# Fitting a Nanobody to a Strand-and-Loop Surface

## The surface to cover

The binder covers a patch where exposed strands meet several loops. Much of it is greasy, but two neighbouring arginines give one edge positive charge. The target is a DUF3299 domain-containing protein from Burkholderiales, and the binder is a nanobody, a single antibody domain that reaches out with three loops, CDR1 to CDR3. Every pose here is modelled, and every verdict on binding is a prediction read from that modelled interface, not a measurement.

Target sequence: MHSPLSPFAPLAARADVVAWSVLTDIKTQIQNRRIVPVYTPAVAALNQKTQRLQGFMVPLGPGEQQRHFLLASVPPTCAFCTPGGPESMVEVRTREPVKYSLNAVVVEGKFHVLQNDPYGLYYRITEAVGVK

Starting binder sequence: QVQLQESGGGLVQAGGSLRLSCAASGRTDSTKSMGWFRQAPGTEREFVAAINVILGGTYYADSVKGRFTISIDKAKNTVYLQMNSLKPEDTAVYYCAASESYVLSLDGPYWGQGTQVTVSS

The predicted pose of the binder on its target:
Amino acid sequence: MHSPLSPFAPLAARADVVAWSVLTDIKTQIQNRRIVPVYTPAVAALNQKTQRLQGFMVPLGPGEQQRHFLLASVPPTCAFCTPGGPESMVEVRTREPVKYSLNAVVVEGKFHVLQNDPYGLYYRITEAVGVK
Amino acid sequence: QVQLQESGGGLVQAGGSLRLSCAASGRTDSTKSMGWFRQAPGTEREFVAAINVILGGTYYADSVKGRFTISIDKAKNTVYLQMNSLKPEDTAVYYCAASESYVLSLDGPYWGQGTQVTVSS
Repeated sequence: MHSPLSPFAPLAARADVVAWSVLTDIKTQIQNRRIVPVYTPAVAALNQKTQRLQGFMVPLGPGEQQRHFLLASVPPTCAFCTPGGPESMVEVRTREPVKYSLNAVVVEGKFHVLQNDPYGLYYRITEAVGVK
Repeated sequence: QVQLQESGGGLVQAGGSLRLSCAASGRTDSTKSMGWFRQAPGTEREFVAAINVILGGTYYADSVKGRFTISIDKAKNTVYLQMNSLKPEDTAVYYCAASESYVLSLDGPYWGQGTQVTVSS
């Protein structure tokens, strides 16, 4: 759930995409002096399957044609949006480039629920393509 | 490659407040998370609070939830820890940490030199 007063209003619910509320409704715990995610059965059920996600692009490199970016539940430039972390982002590795947009985009690809990711990511979608 | 400078520590009576600052300099463009750990004499360094630099999400140790607030000023590359309702058990050296990981841990972050917080009863 993000701020109701943002000019970047909450993403409209879509039946064809995974809801951010499913991805963000997880707990963390301290394990071996690290903060680690405790995934729900709903999240685990998404693993290794084709999923569609809607969100805002956070580029990881220069240029308009993006092959590697984060997809976030709120725009990263929105001062009024509800803050988020790894539970509110998905690393996207595309099969075909996605043109950078300030508006929400939809991607489809193989979804991964990560364990012990070296950069602390929780979610990744691979072989992703942009969809309308 | 990241240098961290803490400030704002000191002596305060129980129930009081302090605000810690941590200014980051150097190669800060790869920093994904920042936060605070603390270490009291004779104990191990323990997690206090963390913030995701990209999306601003915050995380707190159970012992400080509701009393401490972490925030960031991205323009100044500075993270703050507002500590309210301080207790003698909060007495420790507070260390700023910065990491290239989206999740902060004891392994792999850059550390500041620490700032002493002393809460008298």

Both chains are numbered sequentially, not by an antibody scheme. On the target, strands supply Arg34, Ile35, Val58, Leu70 and Met89. Loops supply Arg33, the stretch from Thr82 to Pro86, and the stretch from Tyr119 to Tyr122.

## The third loop, positions 102 to 104

The first design makes one replacement in CDR3, Val103→Ala. The starting binder has no dependable modelled pose, so Val103's contacts cannot be stated. Benchmarked against the start, the Val103→Ala variant is predicted to rank far higher for binding, and it becomes the parent. Ala103 now rests against the target's Gly120. A less greasy side chain may suit this spot.

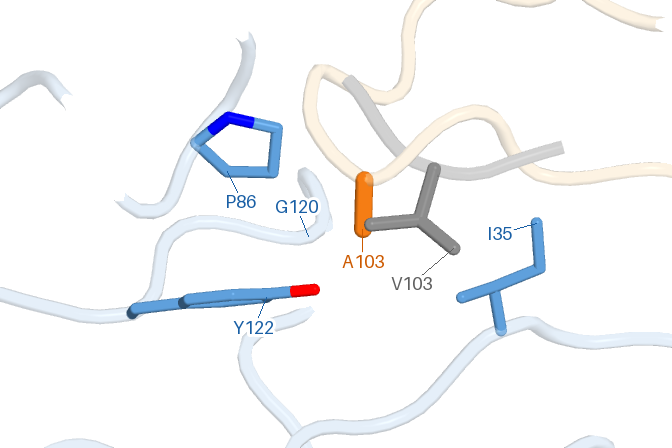
Val103→Ala near target residues Ile35, Pro86, Gly120 and Tyr122, with the old side chain gray, the new one orange and the target blue. These views use one predicted model apiece and draw its polar contacts as dashes; the text counts only contacts that most of the models share.

The next design pairs Tyr102→Pro with Leu104→Phe, also in CDR3. In the parent, Tyr102 packs against the target's Leu70, Met89, Tyr119 and Leu121, and its backbone hydrogen-bonds with that of Tyr119. Leu104 only grazes Ile35. Together the replacements are expected to weaken binding greatly, so the parent stays. The variant has no reliable pose to read. Proline lacks tyrosine's aromatic ring, a likely loss, though Phe104 could share the blame.

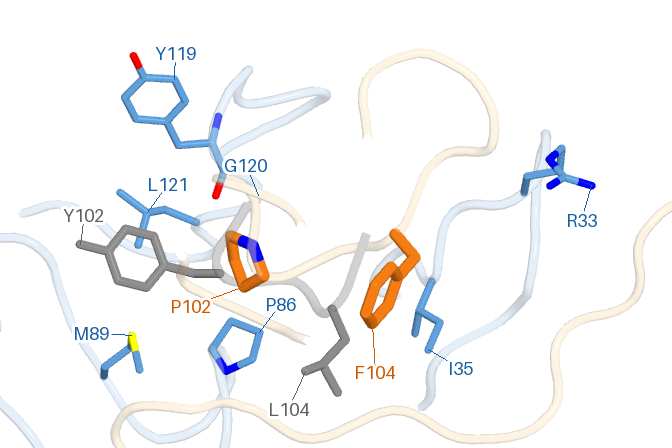
Tyr102→Pro and Leu104→Phe, laid onto the parent's pose, near target residues Met89, Tyr119 and Leu121.

## The second loop beside the glycines

Three replacements come next: Leu55→Ile and Thr58→Ala in CDR2, and Leu106→Phe in CDR3. Leu55 packs on the target's Ala72, Pro76, Gly84, Ser88 and Met89, with a backbone hydrogen bond to Gly84. Thr58 has no steady contact. Leu106 packs on Arg33 and shares a backbone hydrogen bond with it. The binder with all three is predicted to underperform the parent by a wide margin and is set aside. Ile55 keeps only Met89, Ala58 brushes Pro83 and Gly84, and Phe106 retains both links to Arg33. Contacts from Asn52, Ile54 and Tyr59 also disappear. The thinner CDR2 contact is a plausible cause, but the trio cannot be separated.

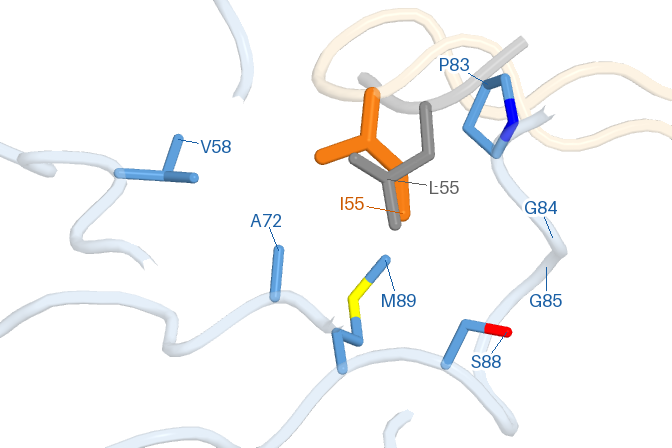
Leu55→Ile near target residues Val58, Ala72, Gly84, Ser88 and Met89.

The following design combines Tyr59→Trp in CDR2 with Tyr102→Ile and Leu104→Arg in CDR3. Tyr59 packs on the target's Ile35 and hydrogen-bonds to Glu87; Tyr102 and Leu104 hold the contacts already described. This combination seems, by prediction, to diminish affinity severely, and the parent is kept. No trustworthy pose shows what the new residues do. Arg104 would add positive charge near a target edge that already carries two arginines, which may contribute.

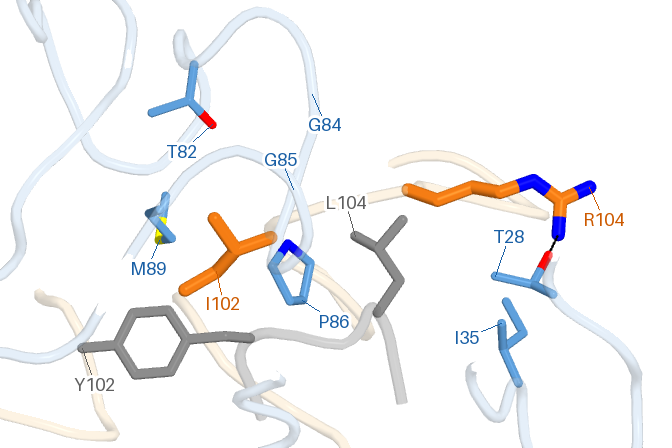
Tyr102→Ile and Leu104→Arg near target residues Ile35, Gly84, Pro86 and Met89.

Now Leu55→Ile and Thr58→Ala return, this time with Ala103→Gln. The parent's Leu55 has its broad CDR2 contacts, Thr58 has none that are steady, and Ala103 touches Gly120. Benchmarked against the parent, this variant is predicted to rank higher for binding, a plain gain, and all three replacements are carried forward. Gln103 packs on the target's Ile35 and Pro86 and hydrogen-bonds to Tyr122. Ile55 packs on Val58 and Met89, while Ala58 lightly touches Thr82, Pro83 and Gly84. Tyr59 gains Gly84 and Gly85, and Ser105 gains a hydrogen bond to the backbone of Ile35. Some CDR2 contacts are lost, including backbone hydrogen bonds with Gly84. Glutamine's polar side chain probably helps, though its share is not isolated.

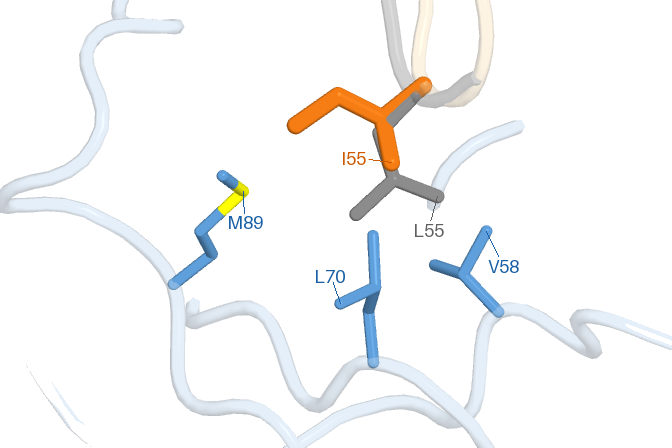
Leu55→Ile, with the old binder laid onto the new pose, near target residues Val58, Leu70 and Met89.

## The first loop, and Tyr102 against the strands

The next design joins Lys32→Val in CDR1 to Tyr102→Trp and Leu106→Trp in CDR3. Lys32 lightly touches the target's Tyr119, Tyr102 keeps its four-residue packing, and Leu106 sits on Arg33. The set is expected to weaken binding greatly, so the parent is unchanged. Val32 loses its touch, yet Trp102 preserves every listed contact of Tyr102. Trp106 even spreads onto Ile30, Arg34 and Ile35, and Asp107 gains a salt bridge with Arg33. Against that, Ser105 loses its hydrogen bond to Ile35. The contacts alone do not account for so large a drop.

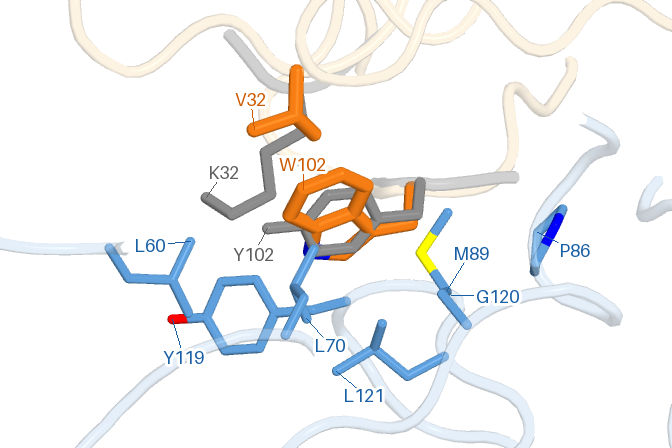
Lys32→Val and Tyr102→Trp near target residues Leu70, Met89, Tyr119 and Leu121.

Three CDR3 replacements follow: Ser101→Pro, Tyr102→Phe and Gln103→Met. Ser101 packs on the target's Tyr119, and its side chain hydrogen-bonds to the backbone of Tyr119 and Gly120. Tyr102 and Gln103 have their established partners. The binder with these changes is predicted to underperform the parent badly, and none is kept. Its pose is too uncertain to interpret. Proline has no hydroxyl to replace serine's hydrogen bonds, one possible reason among three changes.

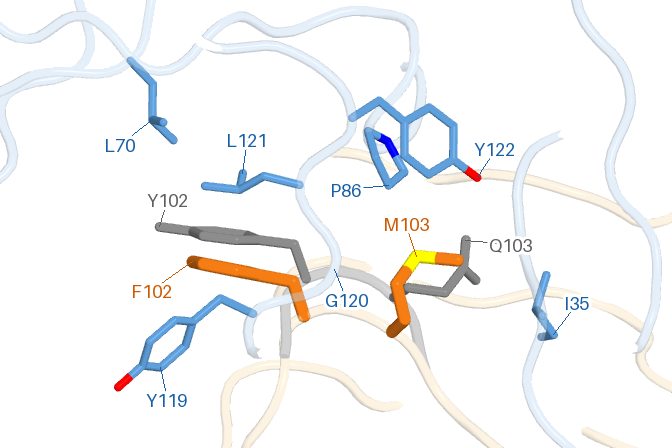
Tyr102→Phe and Gln103→Met near target residues Ile35, Pro86, Tyr119 and Tyr122.

Another design brings Ile54→Trp in CDR2 together with Tyr102→Met and Asp107→Asn in CDR3. Ile54 lightly touches the target's Val58, Leu60 and Leu70. Asp107 packs on Arg33 and shares a backbone hydrogen bond with it, while Tyr102 is as before. The combination seems, by prediction, to diminish affinity severely; the parent stands. The model offers no firm contacts for the new residues. Asparagine lacks aspartate's negative charge beside the arginines, which may matter here.

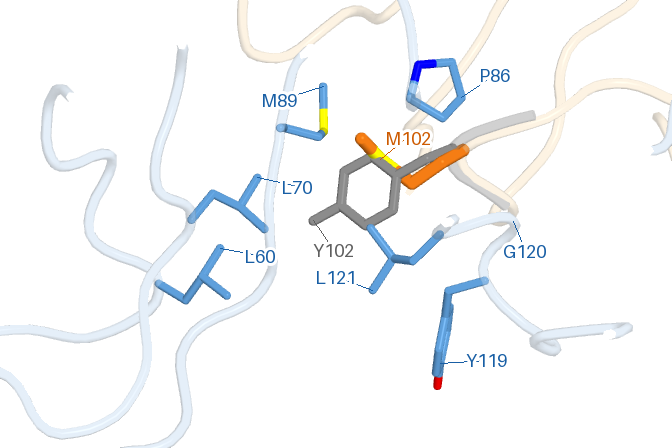
Tyr102→Met near target residues Leu60, Leu70, Met89, Tyr119 and Leu121.

The next set leaves Tyr102 alone: Asn52→His and Gly57→Ser in CDR2, with Leu104→Ser in CDR3. All three old residues make only slight contacts, Asn52 with the target's Gly84 and Met89, Gly57 with Gly84, and Leu104 with Ile35. Benchmarked against the parent, this variant is predicted to rank far lower for binding, and it is dropped. With such light contacts before and no clear pose after, the size of the fall remains unexplained.

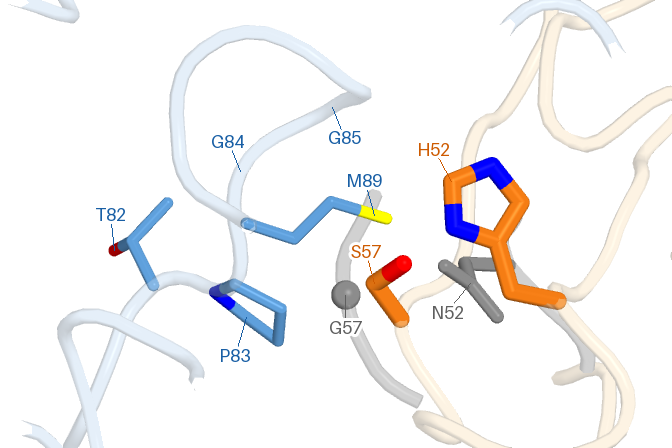
Asn52→His and Gly57→Ser near target residues Thr82, Pro83, Gly84, Gly85 and Met89.

Tyr102→Asn and Leu104→Met come as a pair. Tyr102 still packs on the target's Leu70, Met89, Tyr119 and Leu121, and Leu104 still grazes Ile35. The pair is expected to weaken binding greatly, so the parent remains. No settled pose is available. Asparagine is small and polar, a poor likely substitute for an aromatic ring on a greasy surface, though the Leu104 change is not ruled out.

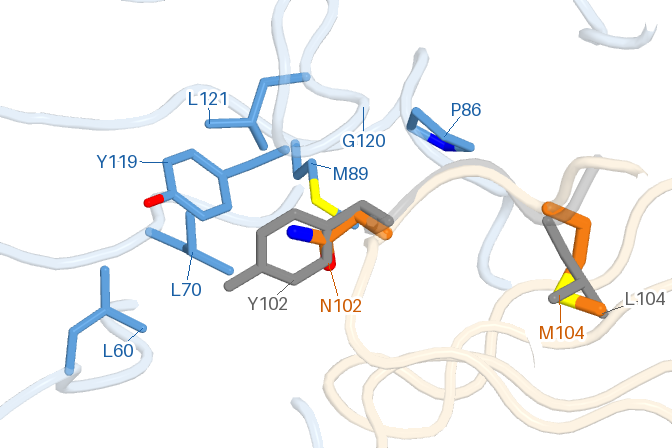
Tyr102→Asn and Leu104→Met near target residues Leu70, Pro86, Met89 and Tyr119.

## The arginine edge

A single CDR3 replacement, Asp107→Met, tests this edge alone. Asp107 packs on the target's Arg33 and joins it by a backbone hydrogen bond. The binder with Met107 is predicted to underperform the parent by a wide margin and is not adopted. Met107 makes no steady contact with the target, and Ser105 also loses its hydrogen bond to Ile35. Methionine has no negative charge to offer the arginines, a likely reason.

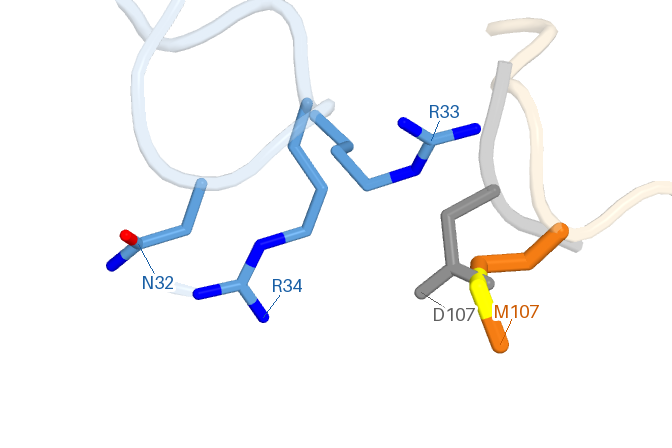
Asp107→Met near target residues Asn32, Arg33 and Arg34.

Tyr102→Arg is then combined with Ser105→Leu, both in CDR3. Tyr102 has its familiar greasy partners; Ser105 packs on the target's Arg34, and its side chain hydrogen-bonds to the backbone of Ile35. The two replacements seem, by prediction, to diminish affinity severely, leaving the parent in place. Their contacts cannot be read with confidence. Placing a charged arginine against Leu70 and Met89 is probably unfavourable, but Leu105 also removes a hydroxyl, so the cause is shared or unknown.

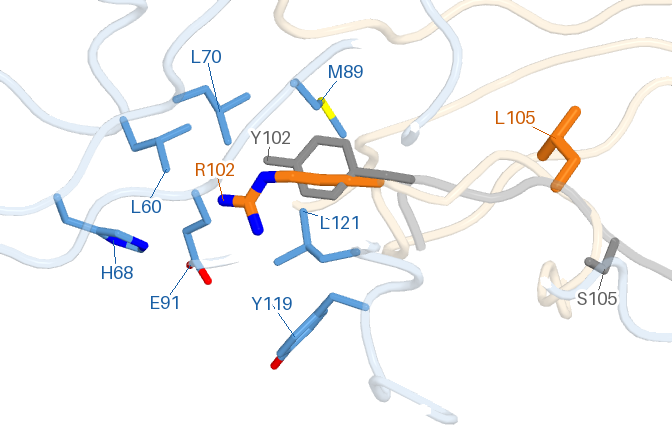
Tyr102→Arg and Ser105→Leu, laid onto the parent's pose, near target residues Leu70, Met89, Glu91 and Tyr119.

Leu106→Tyr is tried alone. Leu106 packs on the target's Arg33 and shares a backbone hydrogen bond with it. Benchmarked against the parent, the Leu106→Tyr variant is predicted to rank far lower for binding, and Leu106 stays. Tyr106 keeps both links and adds packing on Ile30 and Ile35, while Asp107 gains a salt bridge with Arg33. Yet Ser105 loses Arg34 and its hydrogen bond to Ile35, and Tyr59 loses Gly84. The bulkier side chain may disturb its neighbours, so more contact at one position need not help the whole.

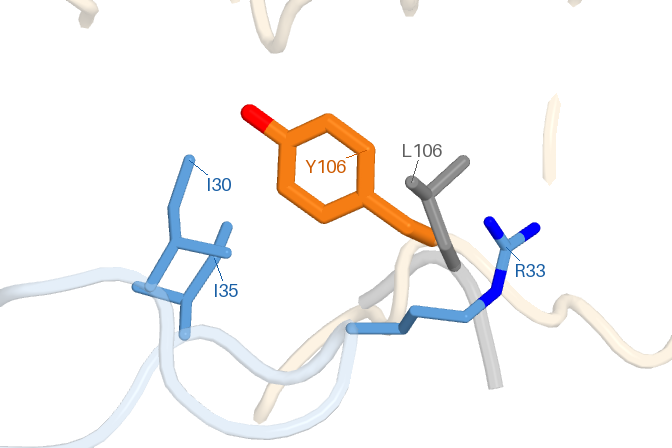
Leu106→Tyr near target residues Ile30, Arg33 and Ile35.

Next, Ser101→Leu and Ser105→Trp replace both CDR3 serines. Ser101 hydrogen-bonds to the backbone of the target's Tyr119 and Gly120, and Ser105 to that of Ile35. The pair is expected to weaken binding greatly and goes no further. Leu101 still packs on Tyr119 and Trp105 on Arg34, but the serine hydrogen bonds are gone. Neither new side chain has a hydroxyl, which plausibly explains part of the loss.

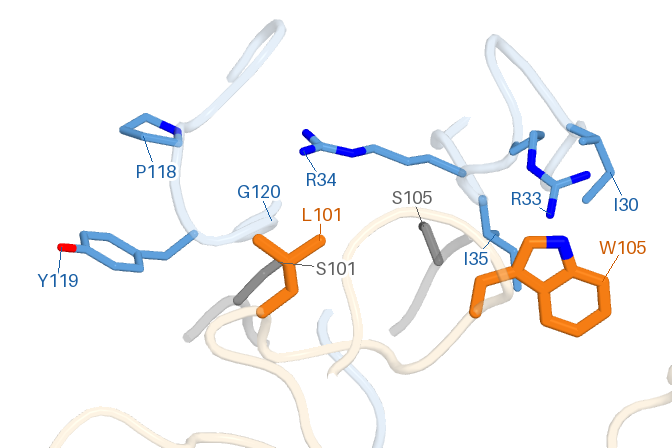
Ser101→Leu and Ser105→Trp near target residues Arg34, Ile35, Tyr119 and Gly120.

Gln103→Ile and Asp107→Val are made together. Gln103 packs on the target's Ile35 and Pro86 and hydrogen-bonds to Tyr122; Asp107 holds Arg33. The binder with both is predicted to underperform the parent badly, and the parent carries on. The resulting pose is not dependable. Both new side chains are purely greasy where the old ones were polar or charged, a probable handicap, though the two effects remain mixed.

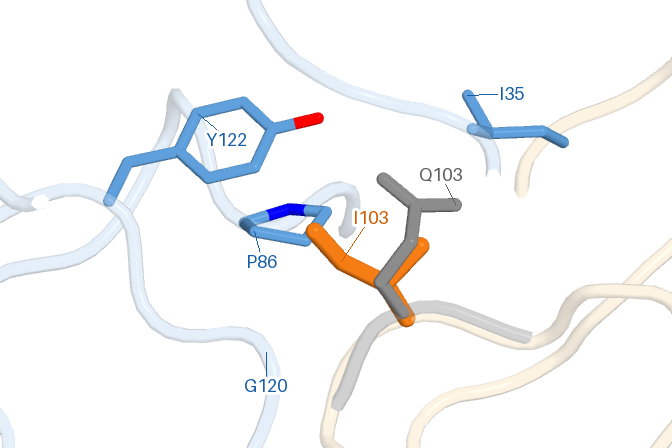
Gln103→Ile, laid onto the parent's pose, near target residues Ile35, Pro86, Gly120 and Tyr122.

## The second loop again, and Ser105

This design pairs Ser30→Gly in CDR1 with Gly56→Asp in CDR2. Neither old residue has a steady contact with the target. The pair seems, by prediction, to enhance affinity, a plain improvement, and both replacements join the parent. Gly30 still touches nothing steadily, Asp56 lightly meets Cys78 and Thr82, and the binder's Ile54 now packs on Leu70. These modest contacts only partly explain the gain, and neither change is isolated.

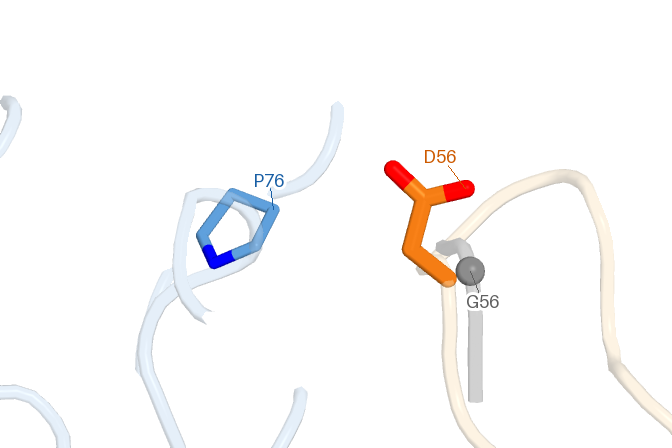
Gly56→Asp near target residue Pro76.

Ile55→Ser and Ala58→Thr in CDR2 are joined by Tyr102→Trp in CDR3. Ile55 packs on the target's Val58, Ala58 makes backbone hydrogen bonds with Thr82 and Gly84, and Tyr102 keeps its usual packing. Benchmarked against the parent, this variant is predicted to rank far lower for binding, so all three old residues remain. No reliable pose supports a contact comparison. Polar serine is a weaker match for greasy Val58, but that is only one candidate cause.

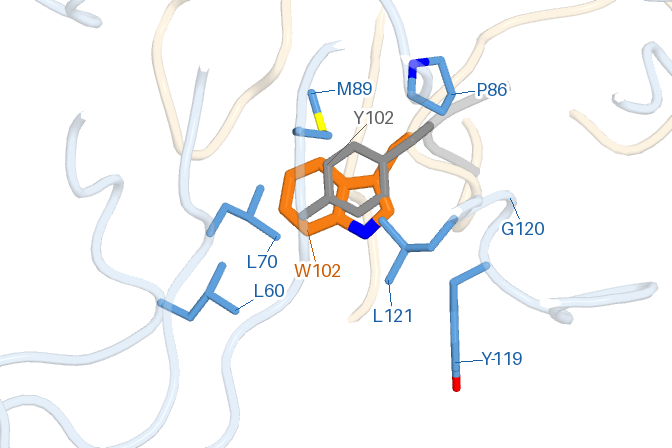
Tyr102→Trp near target residues Leu70, Met89, Tyr119 and Leu121.

Finally, Ser105→Thr stands alone. Ser105 packs on the target's Arg34, and its side chain hydrogen-bonds to the backbone of Ile35. The replacement is expected to weaken binding, plainly but less drastically than many others, and the parent keeps serine. Thr105 still packs on Arg34 but loses the hydrogen bond. Threonine also has a hydroxyl, so its extra bulk may be what interferes.

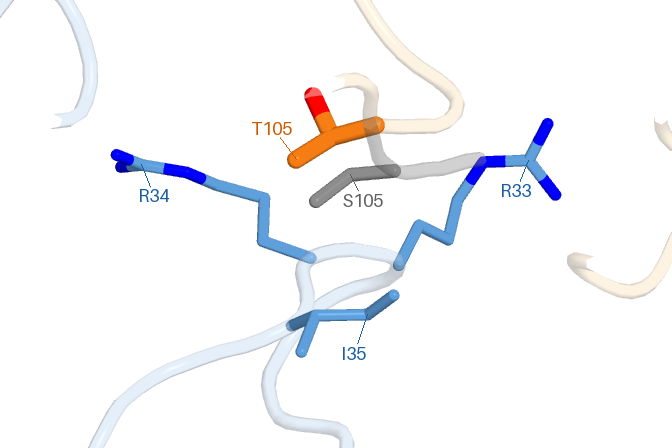
Ser105→Thr near target residues Arg33, Arg34 and Ile35.

## The finished design

The best design is therefore the parent that carries Ser30→Gly, Leu55→Ile, Gly56→Asp, Thr58→Ala and Val103→Gln relative to the start. It is predicted to bind far better than the starting binder, and its modelled interface is confident.

Final binder sequence: QVQLQESGGGLVQAGGSLRLSCAASGRTDGTKSMGWFRQAPGTEREFVAAINVIIDGAYYADSVKGRFTISIDKAKNTVYLQMNSLKPEDTAVYYCAASESYQLSLDGPYWGQGTQVTVSS

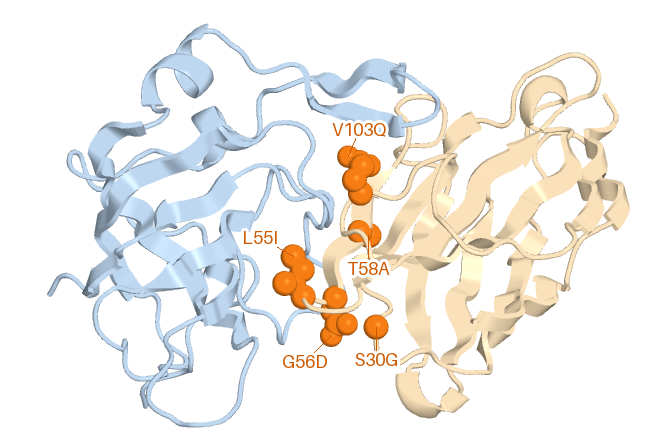
The whole final complex, with the target pale blue, the binder pale orange and the side chains that differ from the start as orange spheres.

## What this target wants from a binder

The predictions favor a CDR3 that carries most of the interface. At 102 they favor tyrosine, packed among Leu70, Met89, Tyr119 and Leu121. Every substitute tried there fares far worse, though always alongside other changes. At 103, glutamine is preferred, reaching Ile35, Pro86 and Tyr122; greasy valine, isoleucine and methionine appear only in weaker designs.

Small, hydroxyl-bearing serines suit 101 and 105. The case is firmer at 105, where even threonine alone costs predicted affinity. At the arginine edge, keep leucine at 106 and aspartate at 107. Single replacements show a large predicted penalty at each, and in the final model Asp107 also forms a salt bridge with Arg34.

CDR2 plays a supporting part: greasy Ile54 and Ile55 against Leu70 and Val58, small Ala58 beside Thr82 and Gly84, and Tyr59 over the glycines. Asp56 arrives with a gain but is not proven responsible. Avoid placing charge at 102, removing it at 107, or adding bulk at 105 and 106 merely to collect contacts.